Target, a GYD domain-containing protein from Syntrophorhabdus aromaticivorans: MPIYIMISTLTDEGRKTLKKHPDRIEEVNREIENMGAKVLAQYAVLGQYDFINILDAPNNEAIAKISIELGSRGTIQIVTLPAIPVDEFIEKWGT

Starting antibody Fv: VH: QVQLQQSGAELARPGASVKLSCKATGYTFSSYEMQWVKQRPGQGMEWIGAILAGWGIIRYTQKFKGKATLTADKSSSTAFMQLRSLASEDSAVYYCARDPTLENNKYEEYWGQGTTLTVSS VL: QAVVTQESALTTSPGETVTLTCRSSTGAITENQPVNWVQEKPDHLFTGLIGGMSYRMPGVPARFSGSLIGDKAALTITGAQTEDEAIYFCALPHNLLEVFGGGTKLTVL

Computed backbone of the complex, before any changes:
């Protein structure tokens, strides 16, 4: 099951939008789902980033399309990391 | 061969708790989401939540937050659901199912046989 | 809250083509949504049929197909057989959750 860590930072426009329309987070979740991924976990974080989303997506191409579509509105900047649980990583190397 | 073996039928009193189990064989348990579903006669299927044991990620439908607790034991490849404060509306058949995901250009989905819970008045 | 709606019952005959539909209260279903279809037969026997809108699961007969028709997901049985008499559920994600439809009881006479 391919898992991705999507890390995002709000732009100034993104902060203004979210302050006026906090429901926008749920709308973005539905947009991600409409593009073929699932949001498994979601965190508002403190520090140099604003949100972390854990996504189930079919492949890198699907994630790339999601990142371009969301980022193109100028409200967030996205860094996405393909991820493997450490136990699975160790098991695969132990063969 | 993937198999999901659920625990046997339960009879409980109102206000009690019950813990249902789902033992998985034939795949890497911690790598796939296990979902839980409630079915009452004439009321269709209700998705309770899911657990991805390898990530420690647990999701619940709002109705079941505080009612259901999902856990897993990776060493025994077993998922658990505890239901607390039982009432008559908790009487149902409960299923575990491995959630379908796309791998190698195919989807696979597997269901347990169901566990009947009866809460007697 | 999202509600997923299916026909409550449909009747068909052996050899006929029947289409079951699944619609969402939150808007049009789109081609990329991961809509799943599952079959329930007597004695609580559940079998996954379709994943990701249109992917037929291994071992599922070729007469079952999933597609988007207009703004609804559809399960089509081409050349229905008597053993296809069952209840069919669709499921799709909504805002970190999974939502099942109410199920369609298919009768094959």
């Amino acid at each position: 099951m391919p898992i991705y860590i999507m890390i995002s930072t709000l732009t100034d426009e993104g902060r203004k939008t979210l302050k006026k329309h906090p429901d926008r987070i749920e709308e973005v979740n539905r947009e991600i789902e409409n593009m073929g991924a699932k949001v498994l976990a979601q965190y508002a974080v403190l520090g140099q980033y604003d949100f972390i989303n854990i996504l189930d997506a079919p492949n890198n191409e699907a994630i790339a399309k999601i990142s371009i579509e969301l980022g193109s509105r100028g409200t967030i900047q996205i860094v996405t990391l393909p991820a493997i649980p450490v136990d699975e990583f160790i098991e695969k190397w132990g063969t | 061969q993937v198999q999901l073996q659920q625990s046997g039928a339960e009879l409980a009193r109102p206000g009690a708790s019950v813990k249902l189990s789902c033992k998985a064989t034939g795949y890497t348990f911690s790598s796939y989401e296990m979902q839980w579903v409630k079915q009452r006669p004439g009321q269709g299927m209700e998705w309770i939540g899911a657990i991805l044991a390898g990530w420690g990620i647990i999701r619940y439908t709002q109705k079941f937050k505080g009612k259901a607790t999902l856990t897993a034991d990776k060493s025994s490849s077993t998922a658990f659901m505890q239901l607390r404060s039982l009432a008559s509306e908790d009487s149902a058949v409960y299923y575990c199912a491995r959630d379908p995901t796309l791998e190698n250009n195919k989807y696979e989905e597997y269901w347990g046989q169901g566990t009947t819970l009866t809460v007697s008045s | 809250q999202a509600v997923v709606t299916q026909e409550s019952a449909l009747t068909t005959s052996p050899g006929e083509t029947v289409t079951l539909t699944c619609r969402s209260s939150t808007g049009a279903i789109t081609e990329n949504q991961p809509v799943n279809w599952v079959q329930e037969k007597p004695d609580h026997l559940f079998t996954g049929l379709i994943g990701g809108m249109s992917y037929r699961m291994p071992g599922v007969p070729a007469r079952f197909s999933g597609s988007l028709i207009g703004d609804k997901a559809a399960l089509t049985i081409t050349g229905a057989q008597t053993e296809d008499e069952a209840i069919y559920f669709c499921a799709l994600p909504h805002n970190l959750l999974e939502v099942f439809g109410g199920g369609t009881k298919l009768t094959v006479l």

The site spanned a helix and neighboring strands and loops. The light chain (LC) lay along the target's E26 to M35, while the heavy chain (HC) covered a hydrophobic patch of I3, I5, I54, A83 and P85 and made salt bridges to K38. Below, binder residues carry HC or LC and bare ones belong to the target, all numbered sequentially along each chain. Every structure and change in binding was computed, and none was measured. Each step started from the best design so far, the working design.

Step 1, HC W55V, left predicted binding about the same and was not kept. Tryptophan had covered the whole hydrophobic patch, whereas valine reached only P85, and HC E33 gained contact with M1. The contacts did not explain why losing so much packing cost so little.

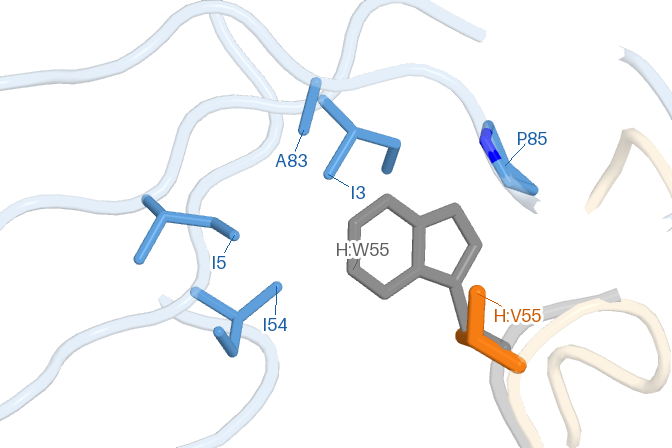
HC W55V is shown with I3, I5, I54, A83 and P85, the old side chain gray, the new one orange and target residues blue. Each close-up shows one of several predicted models, with close polar atoms joined by dashes; a bond that most other predictions lack is treated as absent in the text.

Step 2, HC E103L + LC L96W, was predicted to impair binding. HC E103 had hydrogen-bonded to the M1 backbone, and LC L96 had rested against N29 and V39. The variant could not be placed reliably, so a lost bond and crowding by tryptophan were both possible causes.

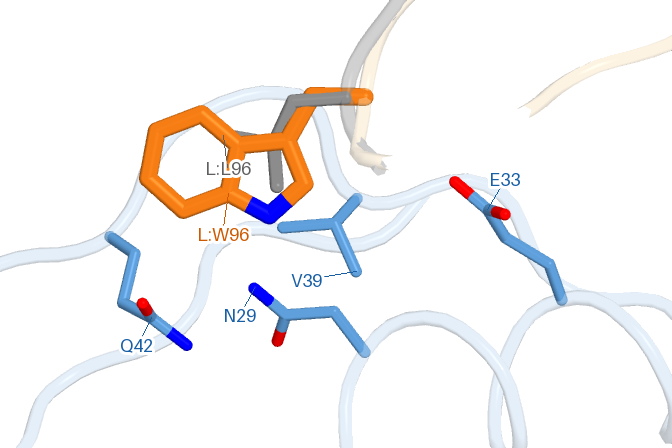
LC L96W is shown with N29, E33, V39 and Q42.

In step 3, LC N32D made the antibody less likely to bind, by the model. Asparagine had lain against M35, and the new complex was too uncertain to interpret. Aspartate is similar in size, so the cost may have come from partly burying a charge beside methionine.

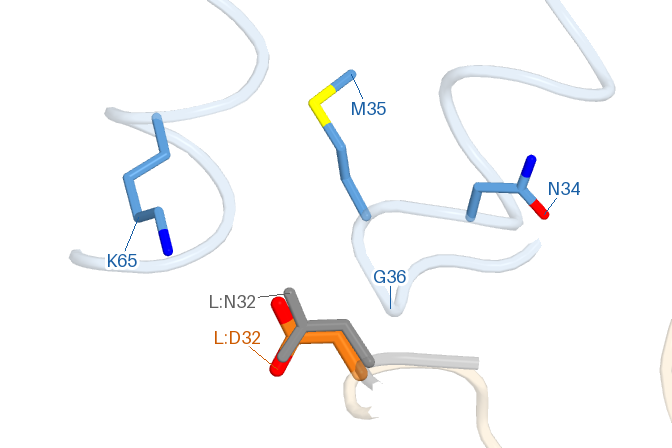
LC N32D appears beside N34, M35, G36 and K65.

Step 4, LC N32Y, made no clear difference to predicted binding, and the starting design stayed. Tyrosine leaned on M35 as asparagine had, while HC S31 and HC Y32 picked up contacts with M1. The position apparently had room for an uncharged ring.

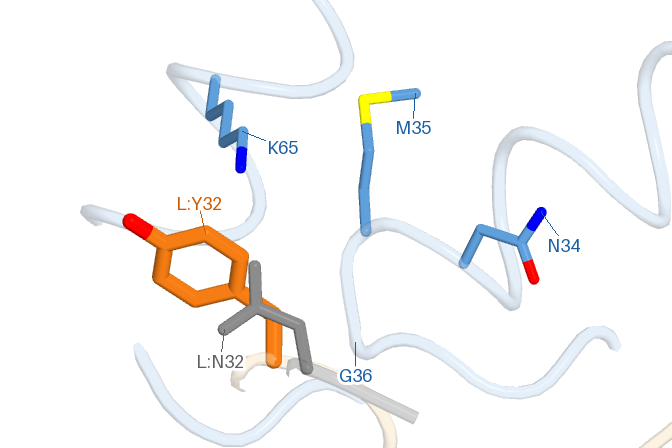
LC N32Y appears beside N34, M35, G36 and K65.

Step 5, LC H94D, was predicted to improve binding and entered the working design. Histidine had merely rested against R30, whereas aspartate formed a salt bridge with it. Giving this positive helix residue an oppositely charged partner probably accounted for the gain.

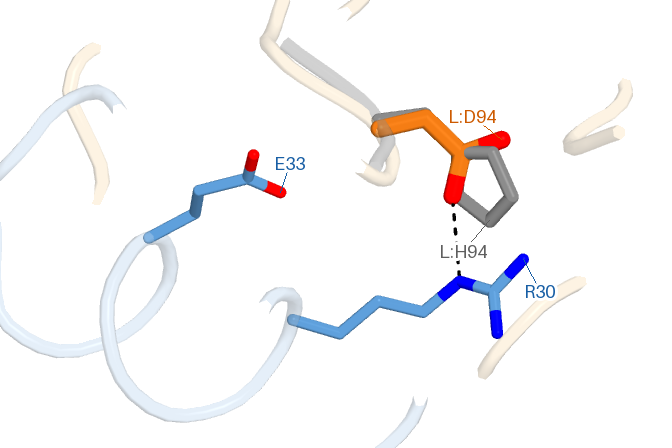
LC H94D is drawn with R30 and E33.

With HC W55F + LC P34Y, step 6 was expected to bind about as well and was set aside. Phenylalanine kept I3, A83 and P85 and added I84, but lost I5 and I54. LC Y34 retained proline's contact with G36 and extended to K38 and P58. Gains and losses may have cancelled, or both may have been small.

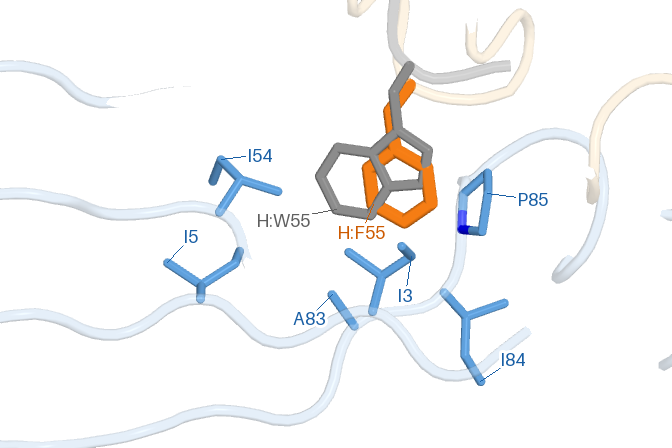
HC W55F is shown with I3, I5, I54, A83, I84 and P85.

Step 7, HC W55H + LC N32K, was predicted to bind worse. Histidine held only I3 and P85 of the patch, lysine stayed against M35, and HC L102 lost P58. Both substitutions set polar or charged groups against nonpolar surface, so either could have been responsible.

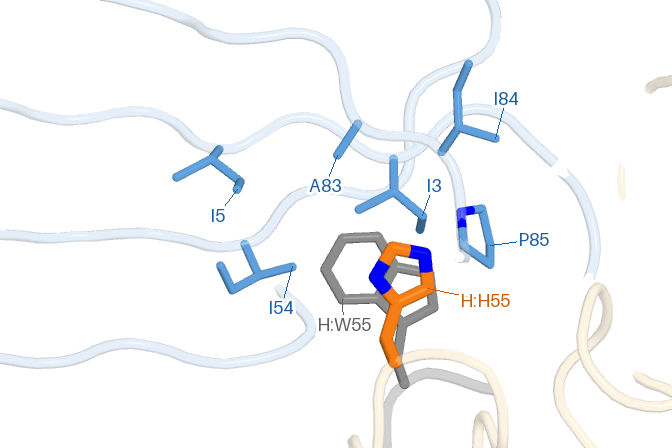
HC W55H is shown with I3, I5, I54, A83, I84 and P85.

Step 8, HC L52W + LC D94R, was expected to be a far weaker binder. HC L52 had touched M1 and LC D94 had paired with R30, but no dependable arrangement emerged for the variant. Arginine facing arginine plausibly turned attraction into repulsion, and the bulky tryptophan may have added strain.

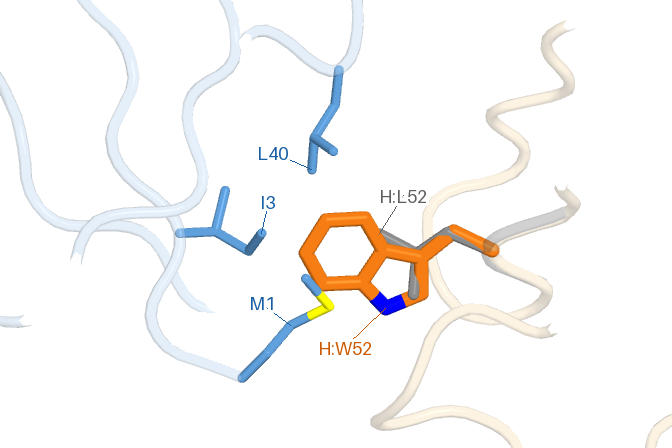
HC L52W is overlaid on the earlier design's pose, with M1, I3 and L40.

In step 9, HC L102K + LC L96T was predicted to impair binding. Lysine still met P58, but HC D99 now sat near the similarly negative D56. Threonine kept V39 and the backbone hydrogen bond to E33 while giving up leucine's contacts with N29 and A41. Either repulsion or thinner packing could have mattered.

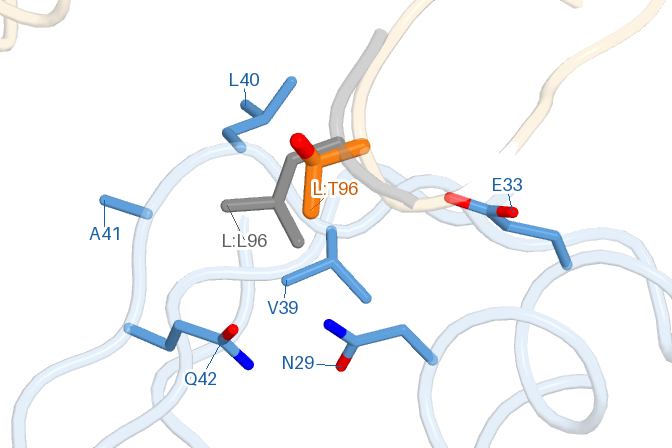
LC L96T appears with N29, E33 and V39 to Q42.

Step 10, LC D94W + LC E98R, was less likely to bind, by the model. Tryptophan traded the R30 salt bridge for packing. LC E98 had grazed K38, whereas arginine found no lasting partner. The heavy chain gained contacts around A37, K38 and D56 but lost E88, I5 and I54. The missing charge pair was a likely contributor, given step 5.

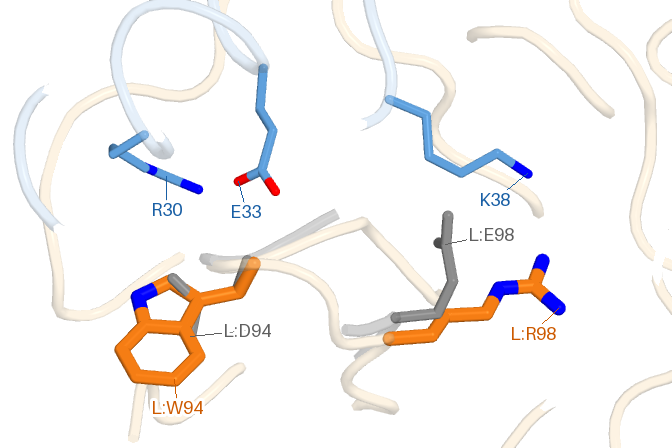
LC D94W + LC E98R is drawn with R30, E33 and K38.

Step 11, LC T30G + LC L97T, was predicted to bind better, and both substitutions were carried forward. LC T30 had hydrogen-bonded to the N34 backbone, and glycine bonded to N34 through its own backbone. Neither residue at LC 97 engaged the target consistently. These contacts left the gain unexplained, though glycine may have let its loop settle more easily.

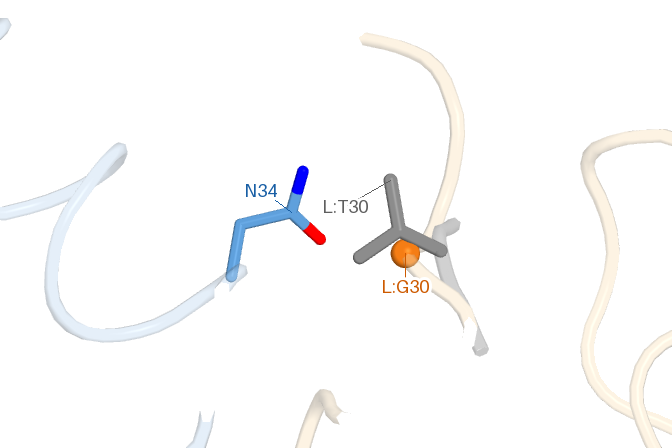
LC T30G is shown beside N34.

HC R59G, in step 12, gave what was expected to be a weaker binder. Arginine had lain against L40, close to the positive K38. Glycine touched neither, although LC A28 and LC Q33 gained hydrogen bonds to N34. Lost packing, or a looser backbone, seemingly outweighed any relief from repulsion.

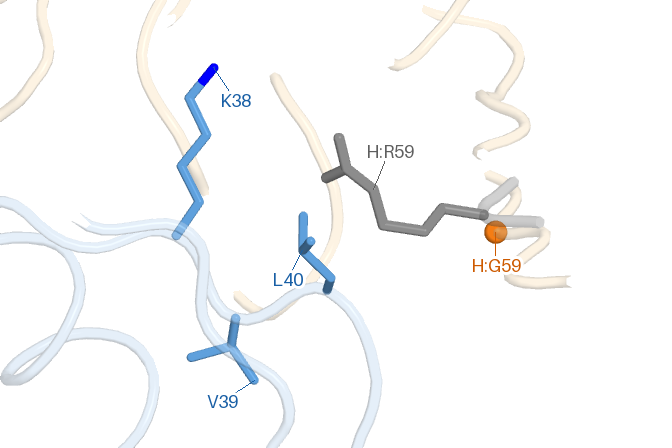
HC R59G is shown with K38, V39 and L40.

Step 13, HC I57H + HC D99K, was far less likely to bind, by the model. Isoleucine had fitted against L40, A41 and I54, and aspartate had formed a salt bridge with K38. The variant yielded no trustworthy structure. A polar ring on hydrophobic surface and a lysine facing K38 were both plausible liabilities.

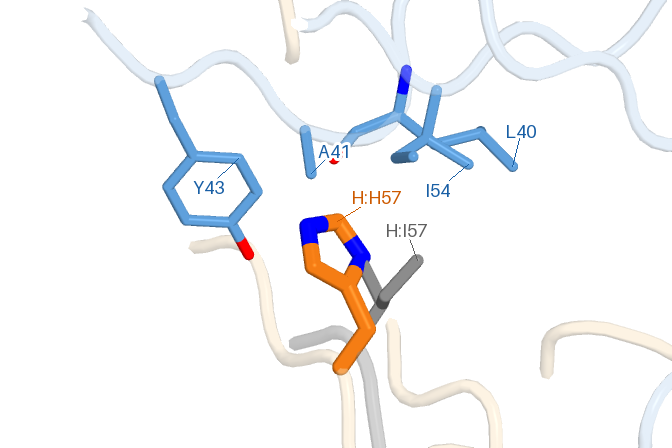
HC I57H is overlaid on the earlier design's pose, with L40, A41, Y43 and I54.

In step 14, LC N32F + LC Q33L was predicted to improve binding and joined the working design. Phenylalanine kept M35 and also reached K65. Leucine lost a backbone-to-backbone hydrogen bond with N34 but lay against both E33 and N34. Broader nonpolar contact may have helped, although tyrosine alone at LC 32 had been neutral and neither substitution could be credited separately.

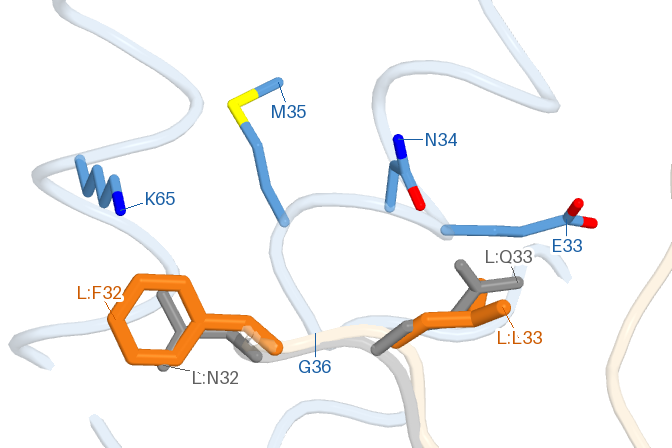
LC N32F + LC Q33L is drawn with E33, N34, M35, G36 and K65.

Step 15, HC W55Y + LC N95T, was predicted to bind worse. Tyrosine hydrogen-bonded to the A83 backbone but no longer reached I5 or I54. Threonine kept the backbone bond to E33, yet lost E26 and R30 and touched N29 without asparagine's hydrogen bond. Contacts with A41, D56 and K65 also disappeared elsewhere, leaving several possible causes.

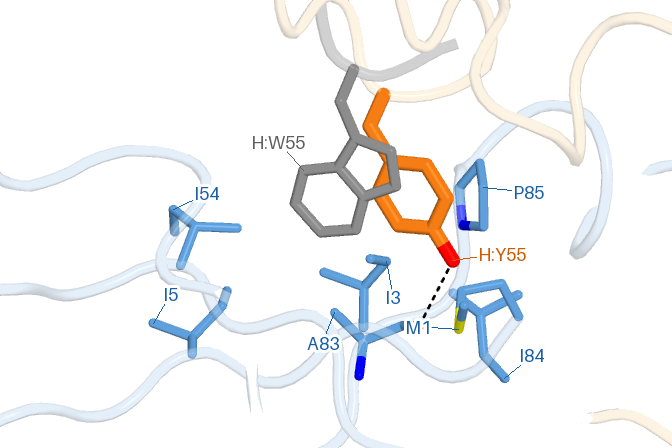
HC W55Y is shown with M1, I3, I5, I54 and A83 to P85.

Predicted binding was essentially unchanged by HC L102N + LC A28L in step 16, and neither was kept. Asparagine met P58 as leucine had, while LC L28 only brushed R30 and N34, adding little to alanine's glancing contact with N34. HC T101 lost its bond to D56 and LC F32 lost K65, without evident net cost.

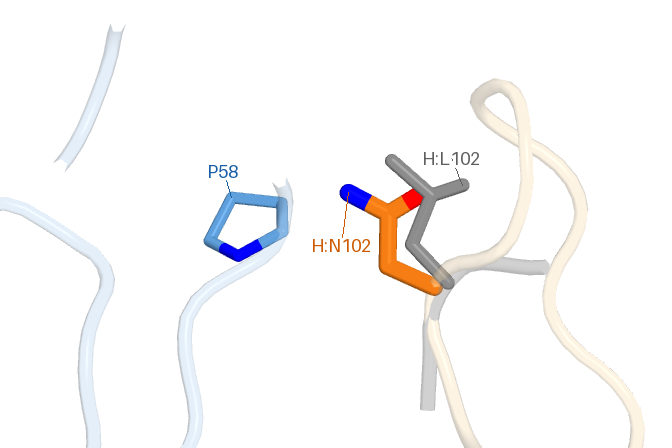
HC L102N appears beside P58.

Step 17, HC R59H + LC N95L, was predicted to impair binding greatly. Histidine kept L40, bonded to its backbone and removed the like charge near K38. Leucine lay against E26, N29 and R30 but could not form asparagine's hydrogen bond to N29, and LC F32, LC P93 and LC L96 each lost some packing. As in step 15, the N29 bond was a suspect, though it was never tested alone.

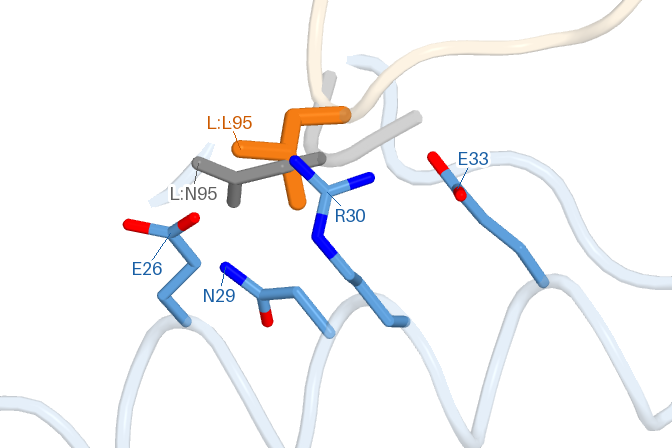
LC N95L is shown with E26, N29, R30 and E33.

Step 18, LC P93E + LC D94N, was expected to be a weaker binder and was dropped. Glutamate kept proline's contacts with E33 and K38 but brought a negative charge close to E33. Asparagine only skimmed R30, without a salt bridge, and LC N95 also lost R30. Both substitutions appeared to spoil the charge match with the helix.

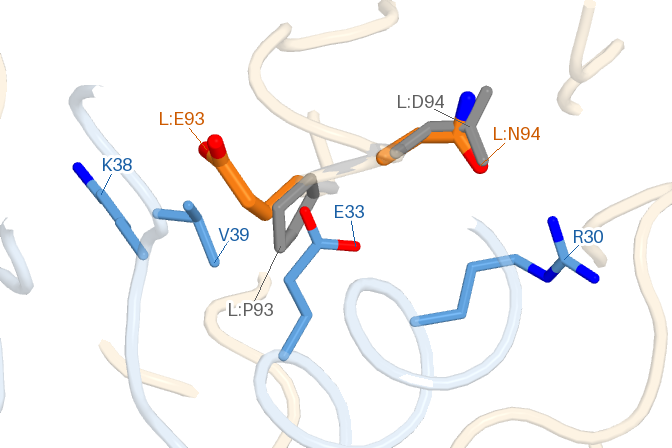
LC P93E + LC D94N is drawn with R30, E33, K38 and V39.

The best design was that of step 14, carrying LC T30G + LC N32F + LC Q33L + LC H94D + LC L97T. It was predicted to bind far better than the start, and its interface was modelled with confidence.

Final sequence: VH: QVQLQQSGAELARPGASVKLSCKATGYTFSSYEMQWVKQRPGQGMEWIGAILAGWGIIRYTQKFKGKATLTADKSSSTAFMQLRSLASEDSAVYYCARDPTLENNKYEEYWGQGTTLTVSS VL: QAVVTQESALTTSPGETVTLTCRSSTGAIGEFLPVNWVQEKPDHLFTGLIGGMSYRMPGVPARFSGSLIGDKAALTITGAQTEDEAIYFCALPDNLTEVFGGGTKLTVL

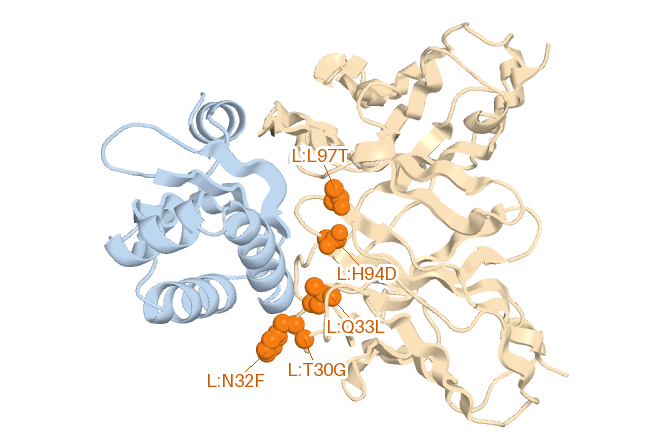
The final complex is shown with the target pale blue, the binder pale orange and side chains that differ from the start as orange spheres.

Against this target, the predictions favored an acidic side chain at LC 94 to pair with R30, the only gain traced to a single substitution. Around N34 and M35 they favored hydrophobic LC F32 with LC L33, and small LC G30 with the noncontacting LC T97, each supported only as a pair. They also favored a side chain at HC 59 long enough to reach L40. Paired substitutions suggested, less directly, keeping acidic HC D99 for K38, hydrogen-bonding LC N95 for N29, and aliphatic HC I57 and LC L96 against the V39 to A41 strand. HC 55 covered the hydrophobic patch but tolerated smaller nonpolar residues. The predictions disfavored aspartate at LC 32 and glycine at HC 59, along with combinations that put positive charge opposite R30 or K38, negative charge beside E33, or tryptophan at HC 52 or LC 96.